The nanobody covered a largely helical face of a Sel1 repeat-containing protein from Rhodanobacteraceae, where a patch of aliphatic and aromatic side chains adjoined a more polar stretch rich in tyrosines and acids. All structures and outcomes here were computed, with effects on binding estimated from modelled interfaces and never measured.

The target sequence was: MKGRDQRYKTALKLMQRGGDVAKAHALLAAAADDGDAFSIYALGTWRLHGFFLKKNLREAARLLRLAADADVAYACFDLAICYEQGEGVKKNLSHAAKYYLRAFLLGDEESAASVERIFCWYGSELNLRAISKEFVRATRLS

The starting nanobody was: QVQLVESGGGLVQPGRSLRLSCAASGYRANLNLMAWYRQAPGKQRELVASILRSGMMRYADSVKGRFTISRDNGKNTVYLQMNSLKPEDTAVYYCNVGTSDYWGQGTQVTVSS

This is the structural model for those sequences.
Amino acid sequence: MKGRDQRYKTALKLMQRGGDVAKAHALLAAAADDGDAFSIYALGTWRLHGFFLKKNLREAARLLRLAADADVAYACFDLAICYEQGEGVKKNLSHAAKYYLRAFLLGDEESAASVERIFCWYGSELNLRAISKEFVRATRLS
Amino acid sequence: QVQLVESGGGLVQPGRSLRLSCAASGYRANLNLMAWYRQAPGKQRELVASILRSGMMRYADSVKGRFTISRDNGKNTVYLQMNSLKPEDTAVYYCNVGTSDYWGQGTQVTVSS
């Protein structure tokens, strides 16, 4: 039942029509300044890919972390990729695994395959005790 | 590694339509951003359209209003509906995911009388 910030909704509609990018950006920036997690996430993805804004991986990771701290599932997923690839942050497979798992537990079903893959491919390199603690913590939050 | 399979190109007359598709598969691919690029002979590859997982879209000015990008997040597939085709749309069309250096073979679109 929780609504998203109206400025985010308006920006999304504008950008789904391929429309006024400058207006959409201004709306997202204002909402992000007020702490709207989905607007922060959107700007993070713009920096991650150079979508309208100059690509900036360090800023993208910073924005993705802010949104992930506010439980935006896609931000957790995209941040996990950043840790897995070392994009904008130092490569860290245990952090990647934790964020993939968190994204899955927050409802991003796409992350399940990434969780399975990272354990299958890198299991011996992971901090399993830390990841197990995160799994227990995340399941208690639901 | 990500794998990209473009399809739907062909030879058509001006004013006609084509629909391109690209399925993305593989590991470690950032599938949040999906895009279509094109490259005409002797020219640099240029962005045609891109779409974020959220549905936010971007178009090159030369195709705005004629081309529509869309995606099926469940299939990791991106589409490009190309209406009112012009001879200057003739190019090899490539899809891309994230900002990766991976490029497939592309699909040829030729618009000629």

Residues were numbered sequentially along each chain, without an antibody scheme. The binder's CDR2 laid L52, M56 and R58 against the hydrophobic patch around target F51, while its R53 formed a salt bridge with target E110. From CDR1, L33 lay against target H49 and F51, and binder N32 hydrogen-bonded to target Y41 and D78. Each mutant was made from the incumbent, the best design so far, and compared with it.

The first mutant, M to F at position 56, ranked about the same as the start and was not kept. The ring retained target L12, M15 and W46 and reached Y8, A11, L28 and A42, but left F51. Losses elsewhere, including the binder's R53 salt bridge and a backbone hydrogen bond to target M15, may have offset the broader packing.

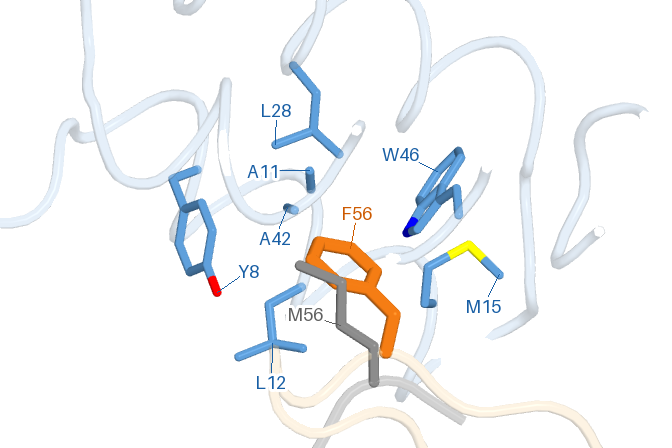
M to F at position 56, with the old side chain gray, the new one orange and target residues, including Y8, L12 and W46, blue. Here and below, any dashes link polar atoms that lie close in one sampled model; some don't hold up in repeat predictions, and the text doesn't count them.

Swapping N to H at position 30 and R to G at position 58 left predicted affinity essentially unchanged. The histidine gained hydrogen bonds to target D78 and E87, while glycine gave up most of the arginine's contact with target F51 and F52. Gain and loss may have cancelled, and the incumbent stayed.

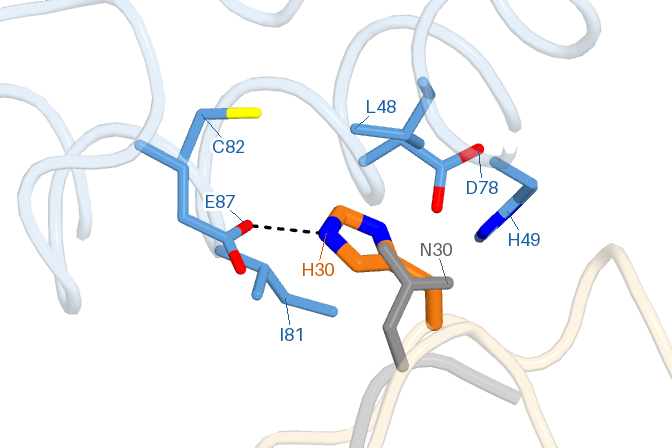
N to H at position 30, beside target H49, D78, I81 and E87.

A mutant with L to E at position 31 and L to T at position 52 ranked far worse. Binder L31 had made no lasting contact, whereas L52 had rested on target F51. The mutant could not be placed reliably, so no new contacts explained the drop.

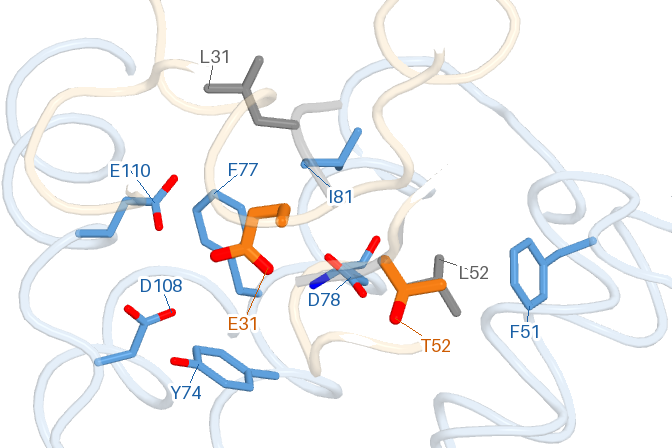
L to E at position 31 and L to T at position 52, overlaid on the earlier pose near target F51, F77 and D78.

Together, S to L at position 50 and M to V at position 56 were predicted to impair binding severely. The serine had only grazed target F51, so leucine may have been too bulky, while valine may have lacked methionine's reach. Without a dependable model of the complex, both ideas remained conjecture.

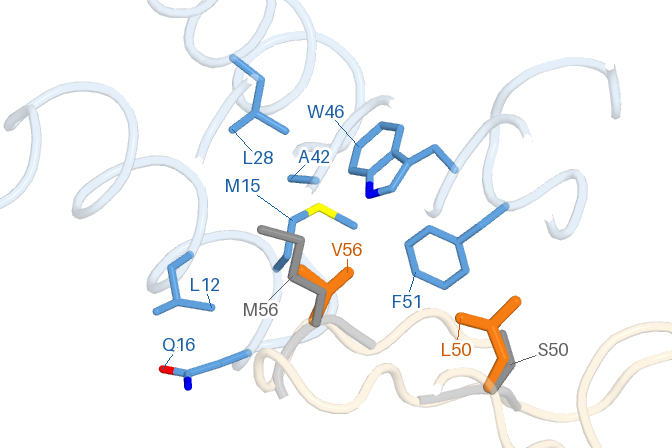
S to L at position 50 and M to V at position 56, overlaid on the earlier pose near target M15, W46 and F51.

Combining R to I at position 53 with M to F at position 56 made no real difference to the ranking, and the start remained the incumbent. Phenylalanine again spread across the hydrophobic patch. Isoleucine touched target Y41 and Y74 but lost the salt bridge to E110, perhaps compensated by a new one between binder R28 and target D108.

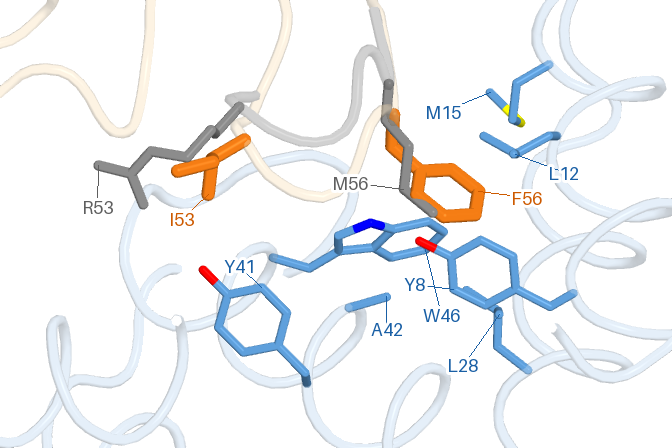
R to I at position 53 and M to F at position 56, among target L12, M15, Y41 and W46.

The mutant carrying S to D at position 54 and M to F at position 56 ranked better and became the incumbent. Serine had merely brushed the target, whereas aspartate settled against its Y41. The phenylalanine made its broad contacts while also keeping target F51, and binder R53 gained a salt bridge to target D108. Since F56 alone had changed little, D54 appeared to matter, though possibly only in partnership with it.

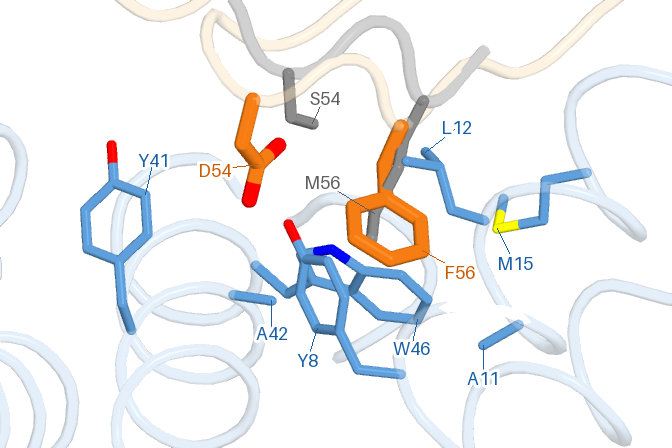
S to D at position 54 and M to F at position 56, among target Y8, M15, Y41 and W46.

With R to I at position 58, predicted affinity held steady, and the swap was dropped. Isoleucine extended the contact from target F51 to M15, V21 and F52, but more hydrophobic packing here brought no evident reward.

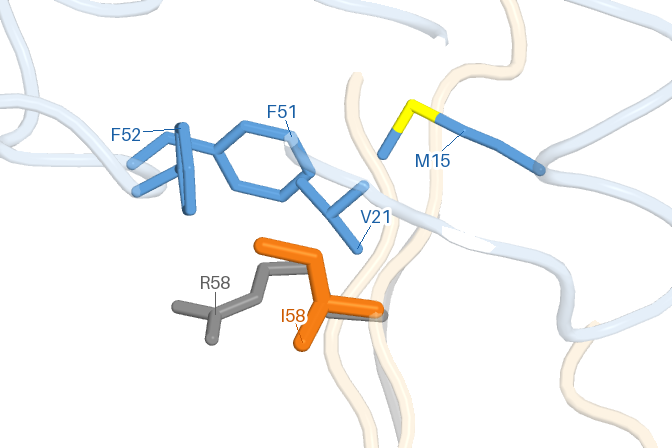
R to I at position 58, beside target M15, V21, F51 and F52.

Predicted affinity decreased with R to I at position 53 and R to K at position 58. Lysine still lay on target F51, but isoleucine traded the salt bridge with target D108 for contact with Y41, and binder Y27 lost a hydrogen bond to target Q85. Unlike in the earlier I53 mutant, no substitute salt bridge appeared, which might explain the cost, though the lysine could have contributed.

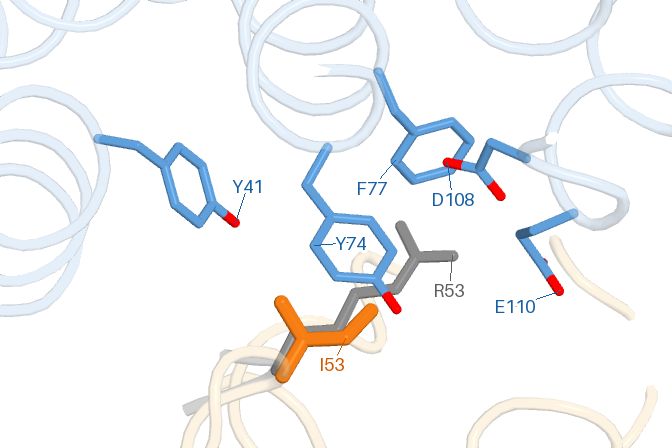
R to I at position 53, near target Y41, Y74, D108 and E110.

Changing R to L at position 53 and G to W at position 55 gave a mutant that ranked far worse. Leucine could not preserve the salt bridge to target D108, and tryptophan may have crowded the spot where glycine had skimmed target L12. No trustworthy arrangement emerged to test either reading.

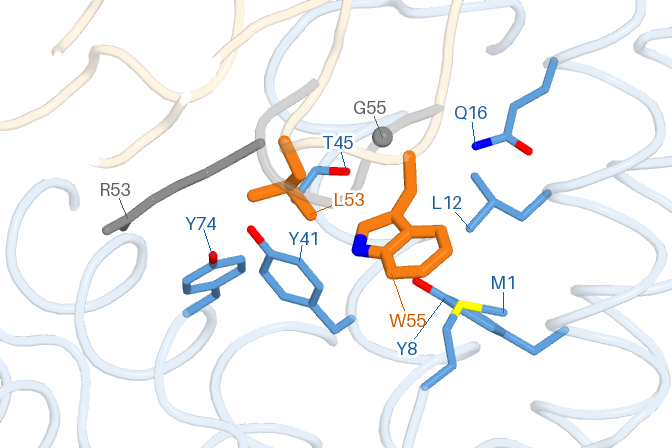
R to L at position 53 and G to W at position 55, overlaid on the earlier pose near target Y8, L12, Y41 and Y74.

The single swap of L to E at position 52 was predicted to impair binding greatly. Glutamate formed a hydrogen bond to target T45, but neither it nor binder F56 now lay against target F51. A polar bond was probably poor compensation for putting a charge where leucine had covered an aromatic ring.

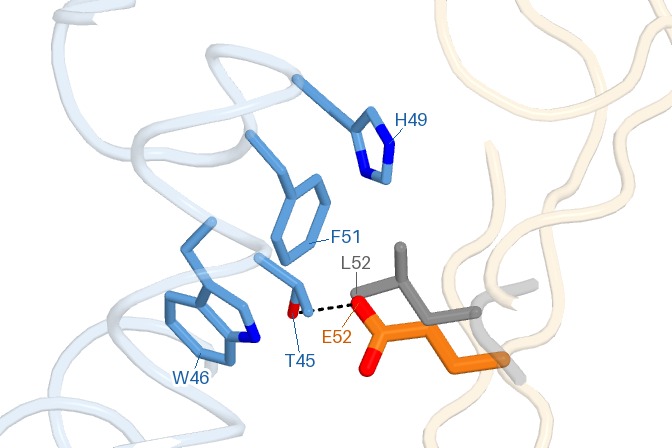
L to E at position 52, beside target T45, W46, H49 and F51.

The swap of M to A at position 57 was predicted to improve binding, and it joined D54 and F56 in the incumbent. Methionine had leaned on target Q16, which alanine scarcely reached. However, binder Y59 gained a hydrogen bond to that residue's backbone, and binder N32 and L33 gained contacts with target H49 and F51, respectively. The smaller side chain may have let the surrounding interface seat more closely.

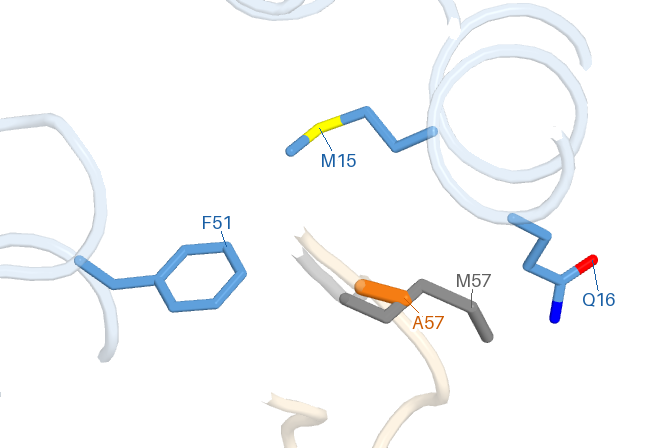
M to A at position 57, beside target M15, Q16 and F51.

Pairing L to I at position 31 with L to H at position 52 sharply decreased predicted affinity. Binder L52 had fitted against target T45 and F51, where a polar ring may have been unsuitable. The mutant's placement was too uncertain to show this, and the swaps were not separated.

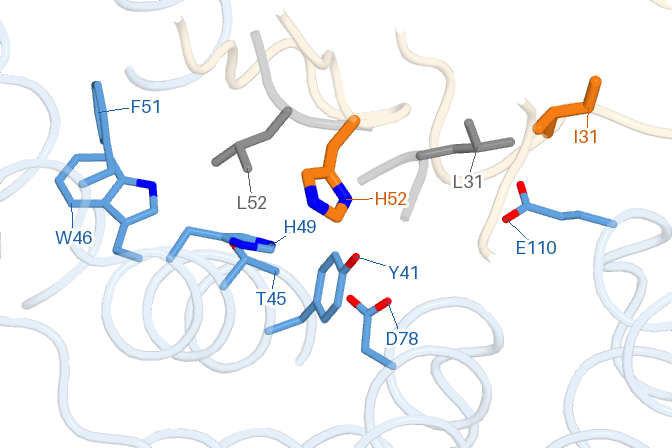
L to I at position 31 and L to H at position 52, near target T45, H49, F51 and D78.

The mutant with Y to L at position 27 ranked level with the incumbent and was set aside. Tyrosine had lain against target R117 and W121, while leucine found no stable partner, suggesting that this contact contributed little.

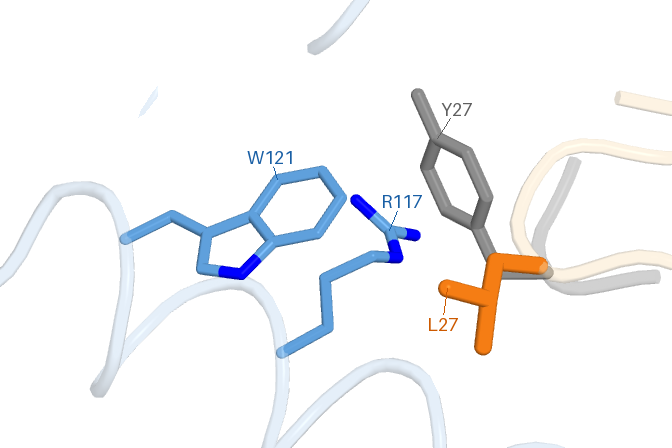
Y to L at position 27, near target R117 and W121.

Swapping R to Q at position 28 had no clear effect on predicted binding, so the incumbent stood. Arginine had hardly touched target Q85 and glutamine made no persistent contact, so there was apparently little to lose.

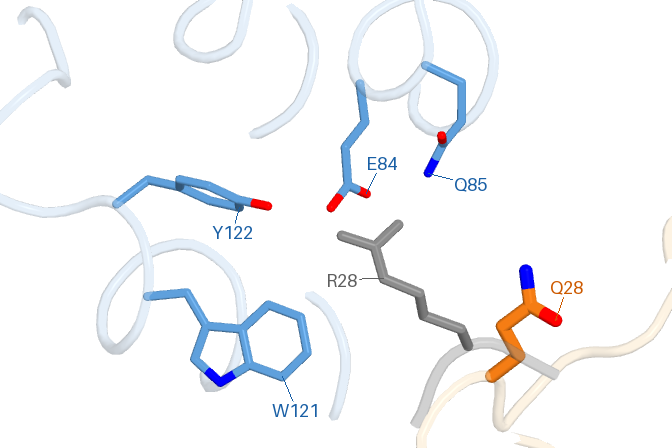
R to Q at position 28, near target E84, Q85, W121 and Y122.

With L to H at position 33 and R to M at position 58, the nanobody ranked far worse. Histidine left target F51 and hydrogen-bonded to H49 and D78, while methionine lay on target M15, W46 and F51. The binder shifted, its L52 losing target F51 and its N32 losing the bond to target Y41. Because position 58 had tolerated other swaps, histidine was the likelier cause, though it was never tested alone.

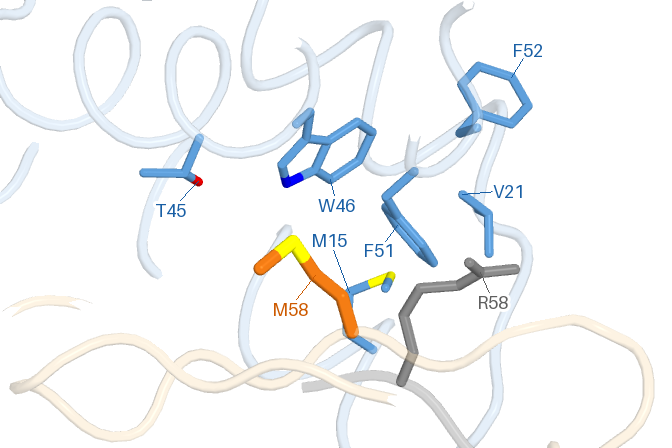
R to M at position 58, among target M15, W46, F51 and F52.

Predicted affinity decreased steeply with D to Q at position 54 and F to L at position 56. Glutamine kept target Y41 and added a hydrogen bond to T45, but leucine retained only target L12, M15 and W46. Binder R53 also lost its salt bridge to target D108. The diminished hydrophobic contact was a plausible cause, although either swap could have been responsible.

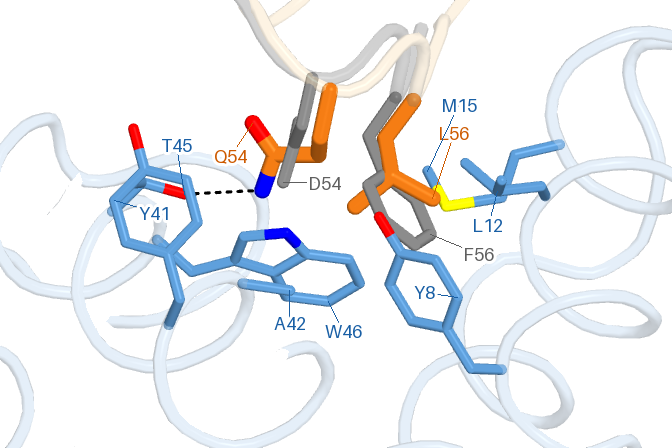
D to Q at position 54 and F to L at position 56, among target L12, Y41, T45 and W46.

The best design overall carried S to D at position 54, M to F at position 56 and M to A at position 57. It ranked far better than the start, and its interface was modelled with confidence.

Its sequence was: QVQLVESGGGLVQPGRSLRLSCAASGYRANLNLMAWYRQAPGKQRELVASILRDGFARYADSVKGRFTISRDNGKNTVYLQMNSLKPEDTAVYYCNVGTSDYWGQGTQVTVSS

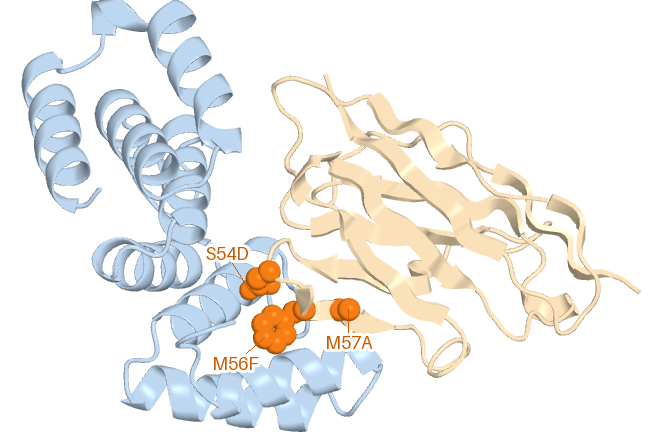
The whole final complex, with the target pale blue, the binder pale orange and the side chains that differ from the start as orange spheres.

The predictions favored a binder that covered target F51 with nonpolar side chains, most clearly leucine at position 52 and probably leucine at 33. They favored phenylalanine at 56 across the hydrophobic patch when paired with aspartate at 54 against target Y41, along with a small alanine at 57. On the polar side, the best design kept N32 bonded to target Y41 and D78, and its R53 paired with target D108 and E110, although position 32 was never varied and the arginine was dispensable in one setting. Binder positions 27, 28 and 58 tolerated change.

The clearest thing to avoid was an acidic side chain at binder position 52. Paired swaps also cast suspicion on polar residues at 33 and 52, bulk at 50 and 55, and smaller aliphatic residues at 56. New hydrogen bonds did not rescue predicted affinity when position 52 lost its hold on target F51.